# Shaping a nanobody against an exopolysaccharide biosynthesis acetyltransferase

Let's begin with a leucine, an oily side chain on a strand in an otherwise largely polar site. It belongs to our target, an exopolysaccharide biosynthesis protein acetyltransferase from Phascolarctobacterium, or possibly one domain of it.

The target sequence: MIKLISKHLMRLKNTLYRRIKVFSFKCQYGNQFKAQKFHFREGFHIFIEESGVVQIGKNVFFNNNCSITSRKLVEIGDNCIFGENVKIYDHNHKFKDKNKLIAEQGFISEPVTIGNNCWISTNVTILKGVRIGANTVIGAGVIVYKDIPENSIIINKQDIINLGKDSI

The starting binder, a 120-residue nanobody: QVQLQESGGGLVQAGGSLRLSCAASGRTSSIEFMAWFRQTPGKEREFVAAIHLSVDNTLYADSVKGRLTISRGNAKNTVSLQMNVLKPDDTAVYYCAAGRRFNFRSYDYWGQGTQVTVSS

Every structure and binding change here was predicted by computation, and none was observed in an experiment. Numbering runs sequentially along each chain, without an antibody scheme. Each step mutated the working design, meaning the best binder up to that point.

## 1. R101->A

The R101->A variant was predicted to bind far less tightly than the starting design. In the binder's CDR3, R101 had rested against target Q55 and formed a salt bridge with target E75. Alanine has neither the reach nor the charge for that, which may be why no reliable pose emerged.

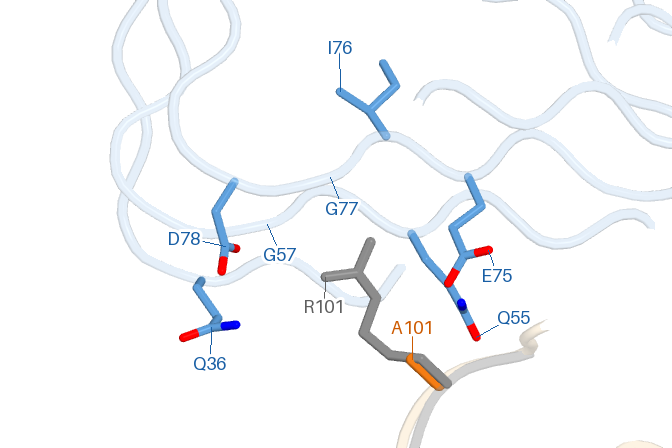
R101->A near target Q55, E75 and D78, with the old side chain gray, the new one orange and target residues blue. Each close-up shows one of several predicted models, with close polar atoms joined by dashes; only those that persist from model to model count as bonds in the text.

## 2. S54->A and F102->V

After S54->A and F102->V, predicted affinity fell sharply. S54, in CDR2, had hydrogen-bonded to target N31, while F102, in CDR3, had leaned on our leucine, target L73. The pair removed a hydroxyl and an aromatic ring, and the binder's placement became uncertain. Either mutation could have been responsible.

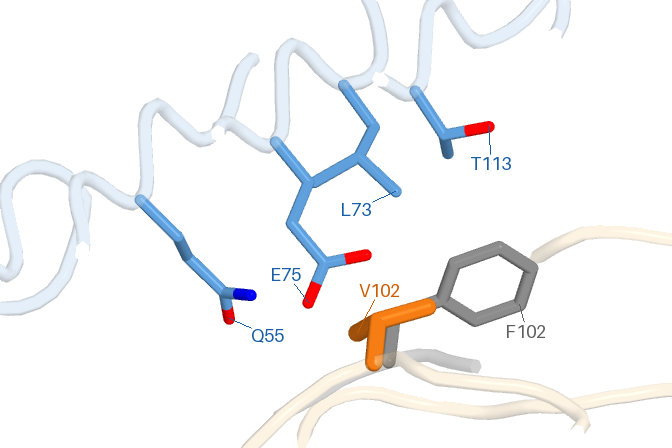
F102->V with target Q55, L73, E75 and T113.

## 3. R101->E

For R101->E, the predicted outcome was a large loss of affinity, with no dependable pose. Where arginine had paired with target E75, glutamate would put acid beside acid. Repulsion is plausible, although alanine had already suggested that losing the arginine was damaging enough.

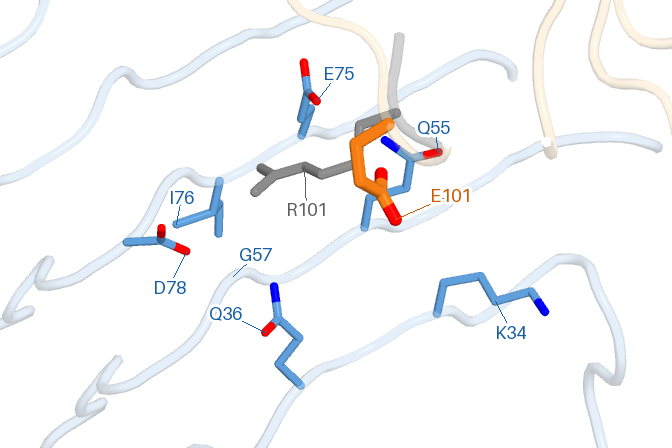
R101->E with target Q55, E75 and D78.

## 4. D56->L

The binder bearing D56->L underperformed the working design in the predictions. D56, in CDR2, had made a backbone hydrogen bond to target S51, whereas leucine held no consistent contact. Elsewhere, binder F104 left target T113, and binder D62 approached the like-charged target E110. Perhaps aspartate had helped hold the loop in position.

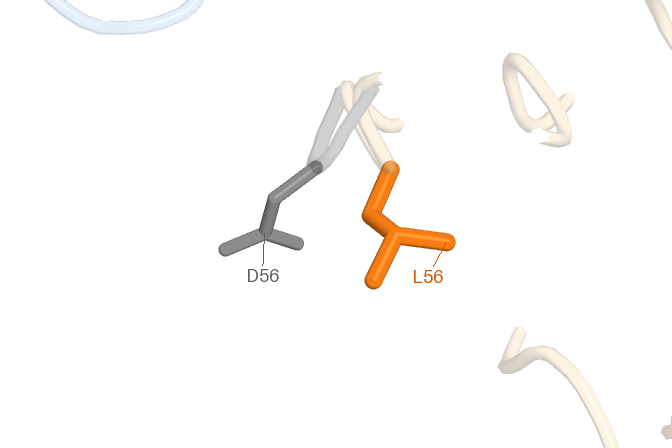
D56->L, with no target residue near enough to be drawn.

## 5. L59->P

My read on L59->P, from the predictions, was a probable large loss of affinity. L59, in CDR2, had lain against target K72, whose long carbon chain can support a hydrophobic neighbor. Proline shortens that reach and constrains the backbone, and either effect could explain the lack of a credible pose.

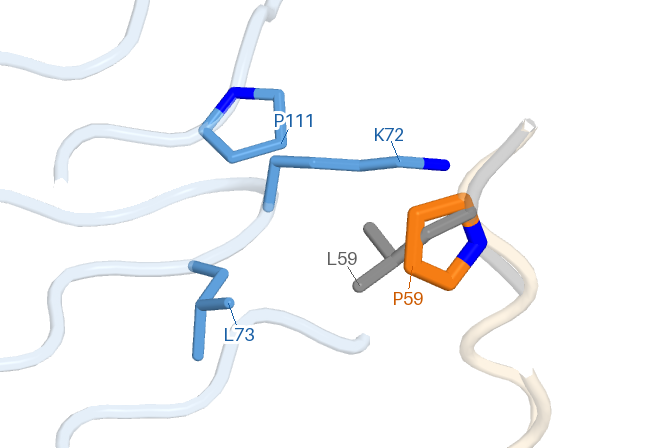
L59->P with target K72, L73 and P111.

## 6. T58->R and F102->W

With T58->R and F102->W, the modelled complex was much weaker and had no settled arrangement. Binder T58, in CDR2, had made a backbone hydrogen bond to target K72, and binder F102 had touched target L73. Arginine might have been unwelcome near a lysine, or tryptophan too bulky, but this step couldn't separate the two.

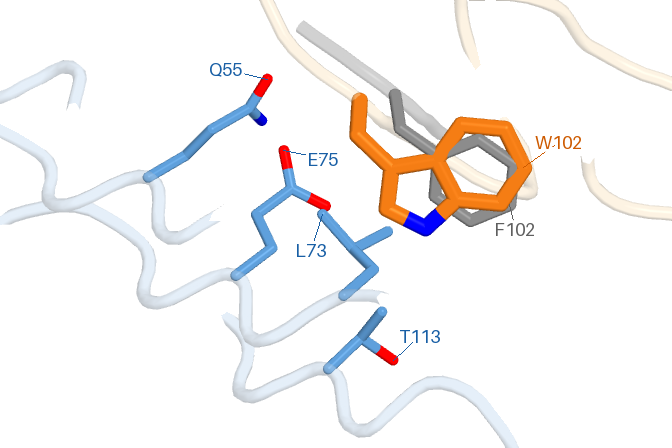
F102->W with target Q55, L73, E75 and T113.

## 7. F104->M

After F104->M, predicted affinity improved. F104, in CDR3, had touched target P111, T113 and R131, and methionine kept only R131. But look at the rest of the binder: F33 met target L73, R101 gained a hydrogen bond to target N116, and S54 now packed against target N31. A flexible side chain may have let the loops settle better. M104 entered the working design.

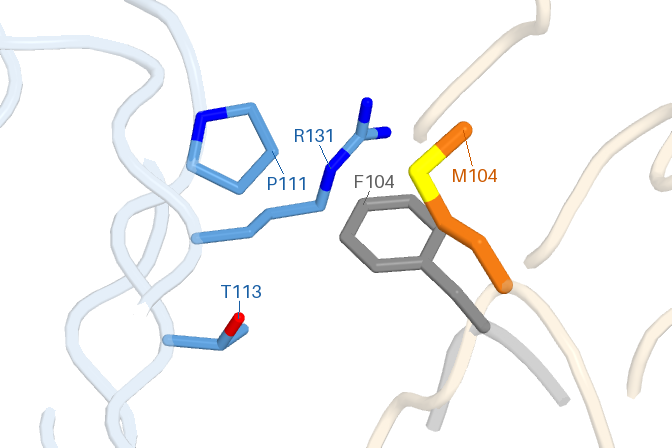
F104->M with target P111, T113 and R131.

## 8. V55->L and R101->H

For V55->L with R101->H, the prediction was a steep loss of affinity and no trustworthy pose. V55, in CDR2, had nestled against target N31, Q32 and V53. Binder R101 by now lay along target E75, formed a salt bridge with D78 and hydrogen-bonded to N116. Histidine, shorter and mostly neutral, would struggle to do all that, but the added bulk at 55 was also a suspect.

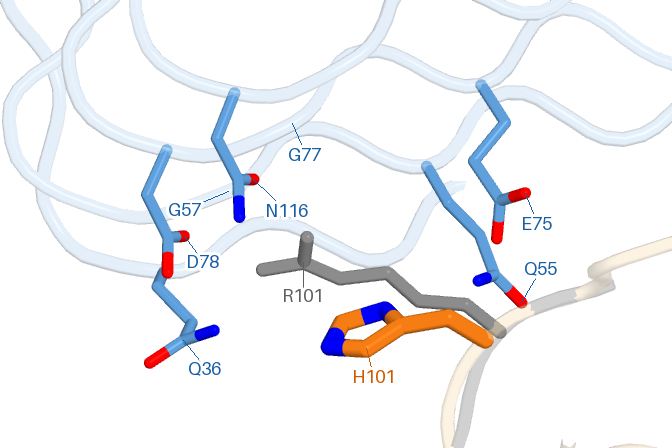
R101->H with target E75, G77, D78 and N116.

## 9. T58->H

The binder bearing T58->H was predicted to fall short of the working design. Histidine kept the same backbone hydrogen bond to target K72 that threonine had made, so the contacts didn't explain the decline.

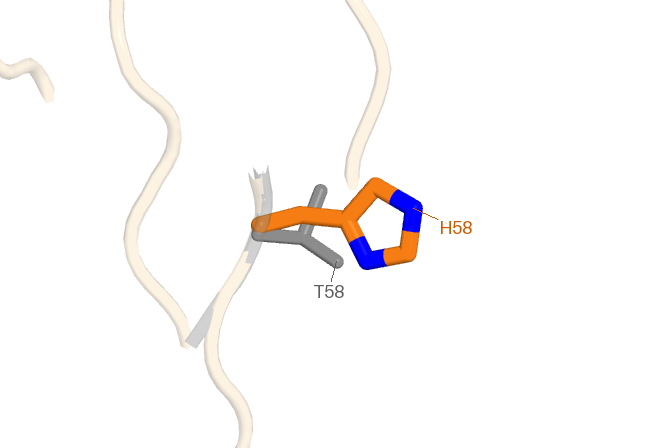
T58->H, with no target residue within drawing range.

## 10. V55->L

I read the prediction for V55->L alone as a probable large drop in affinity, with no convincing pose. Leucine is only one carbon larger than valine, but it branches farther out, and the space against target N31, Q32 and V53 may have been too snug. This mutation could have accounted for step 8 by itself, leaving the effect of R101->H unknown.

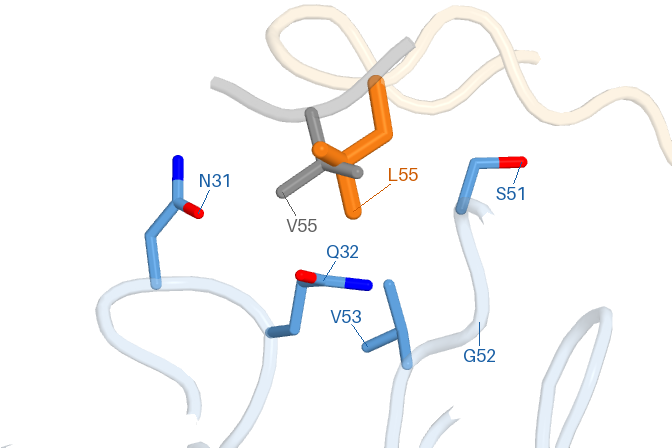
V55->L with target N31, Q32, S51 and V53.

## 11. N57->R

The N57->R variant was expected to bind far less tightly than the working design. N57, in CDR2, had hydrogen-bonded to the backbone of target S51 and K72 while touching V53. A short amide suits such close work. Arginine was probably too long, and the binder could no longer be placed with confidence.

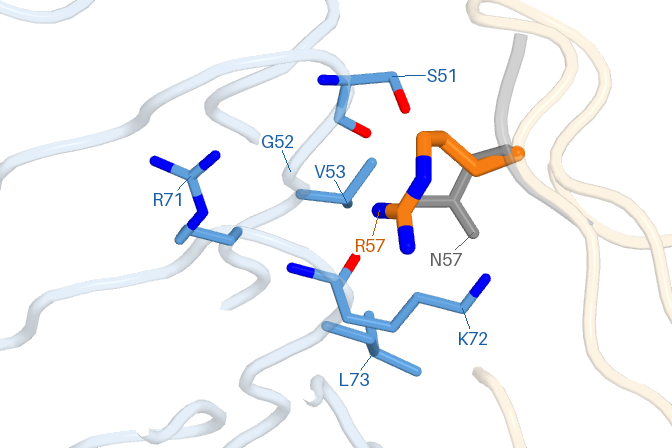
N57->R with target S51, V53, R71 and K72.

## 12. E32->Y and L59->F

After E32->Y and L59->F, computed affinity rose. In CDR1, tyrosine gave up the glutamate's salt bridge with target K34 but still lay against that lysine. Phenylalanine at 59 kept the leucine's contacts with target K72 and P111 and added L73.

Elsewhere, binder F33 reached target Q55, binder N57 traded packing against target V53 for S51, and binder N103 gained a backbone hydrogen bond to target E75. Broader packing may have helped, though neither mutation could take the credit alone. Both were carried forward.

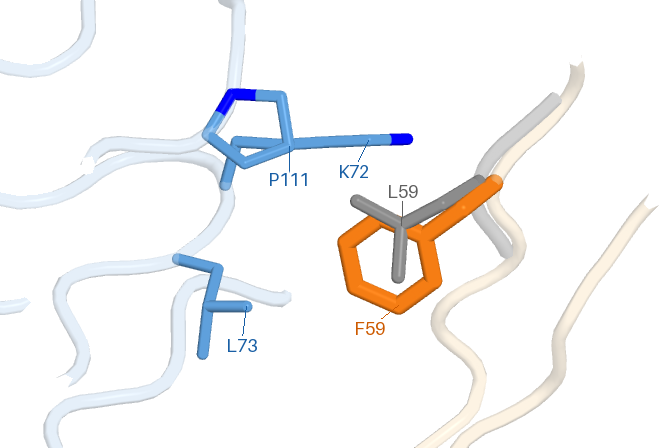
L59->F with target K72, L73 and P111.

## 13. F59->N

For F59->N, the predicted outcome was a loss of affinity. Asparagine only grazed target K72 and P111 and lost L73, and the changes just seen at binder F33, N57 and N103 were reversed. A small polar group seemed a poor cover for this patch of carbon-rich side chains.

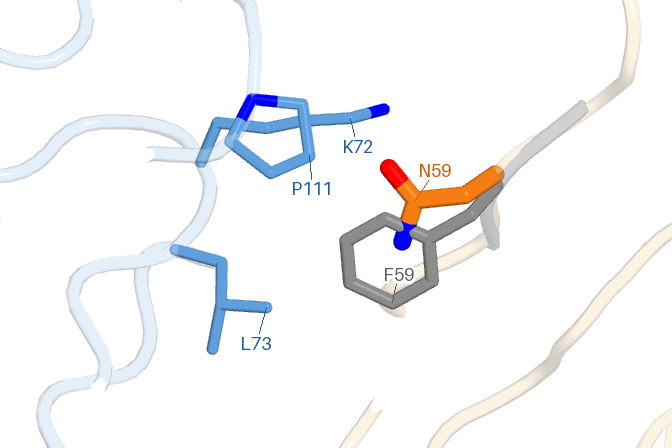
F59->N with target K72, L73 and P111.

## 14. F102->N

The binder bearing F102->N did far worse than the working design in the predictions, and its pose was unresolved. Binder F102 had by now covered target L73 and P111, with a backbone hydrogen bond to E75. Asparagine could in principle make that bond too, so the missing ring was the likelier cause.

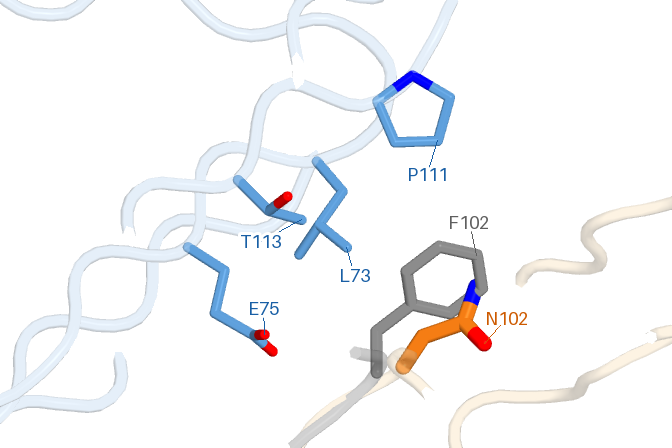
F102->N with target L73, E75, P111 and T113.

## 15. F33->L

My reading of F33->L was a likely large loss of predicted affinity, without a secure pose. F33, in CDR1, had pressed against target Q55 and L73. Leucine is hydrophobic too, so the size or flat shape of the ring probably mattered.

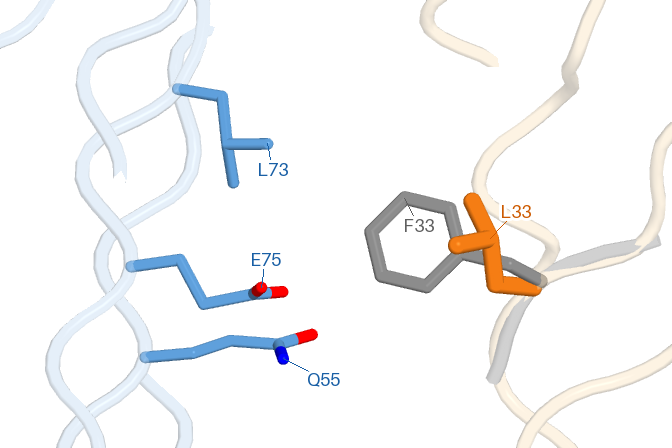
F33->L with target Q55, L73 and E75.

## 16. S54->L

The S54->L variant was predicted to bind more tightly than the working design. Serine had been packing against target N31, and leucine did likewise, perhaps covering it more fully. Binder N57 lost its packing against target S51, and binder D62 neared the like-charged target E110, so the contacts offered only a partial explanation. L54 was kept.

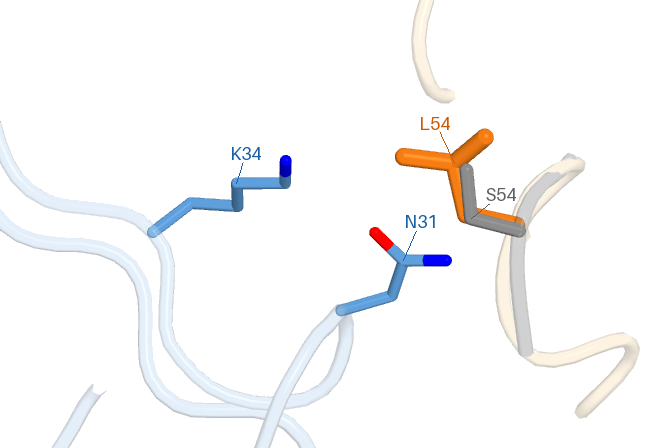
S54->L with target N31 and K34.

## 17. N57->L and R100->M

After N57->L and R100->M, modelled affinity dropped steeply, and no firm pose remained. Leucine's side chain couldn't supply binder N57's hydrogen bonds to the backbone of target S51 and K72. R100, in CDR3, had made a backbone hydrogen bond to target Q55, which methionine might have retained. That made position 57 the stronger suspect, though the two weren't separated.

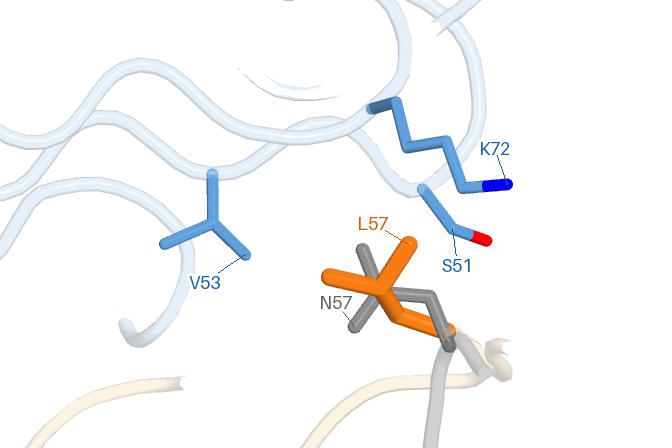
N57->L with target S51, V53 and K72.

## 18. F102->Y

For F102->Y, the predicted outcome was essentially no change in affinity. Tyrosine preserved the packing on target L73 and P111 and the backbone hydrogen bond to E75. It added target T113, while binder R101 lost touch with target G77. The ring seemed to do the same job with or without a hydroxyl, and F102 stayed.

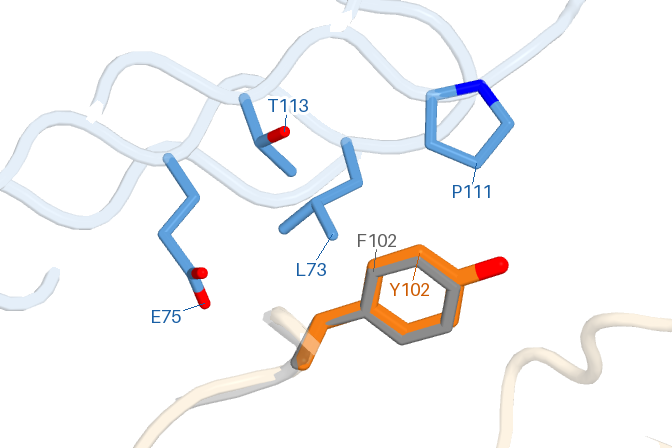
F102->Y with target L73, E75, P111 and T113.

## What this target wants

The best design overall came from step 16. It carried E32->Y, S54->L, L59->F and F104->M, had a confidently modelled interface, and was predicted to bind far better than the starting nanobody.

Its sequence: QVQLQESGGGLVQAGGSLRLSCAASGRTSSIYFMAWFRQTPGKEREFVAAIHLLVDNTFYADSVKGRLTISRGNAKNTVSLQMNVLKPDDTAVYYCAAGRRFNMRSYDYWGQGTQVTVSS

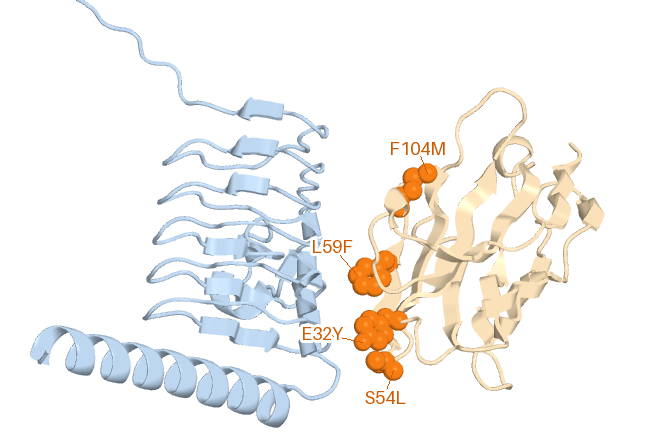
The final complex, with the target pale blue, the binder pale orange and side chains that differ from the start as orange spheres.

So we return to that leucine. The predictions favored surrounding target L73 with aromatic rings at binder positions 33, 59 and 102, the last two also covering target P111. Phenylalanine suited all three, and tyrosine did as well at 102. They also favored arginine at binder 101, beside target E75 and D78 and hydrogen-bonded to N116.

In CDR2, the predictions favored a precise fit: valine at 55, aspartate at 56, threonine at 58, and asparagine at 57 to bond with the backbone of target S51 and K72. There was room for leucine at 54, against target N31. Flexible methionine was preferred to phenylalanine at binder 104, while tyrosine at 32, against target K34, was supported only in combination with F59.

The predictions argued against small polar side chains at binder 59 or 102, proline at 59, leucine at 33, extra bulk at 55 through 58, and removing or reversing the positive charge at 101.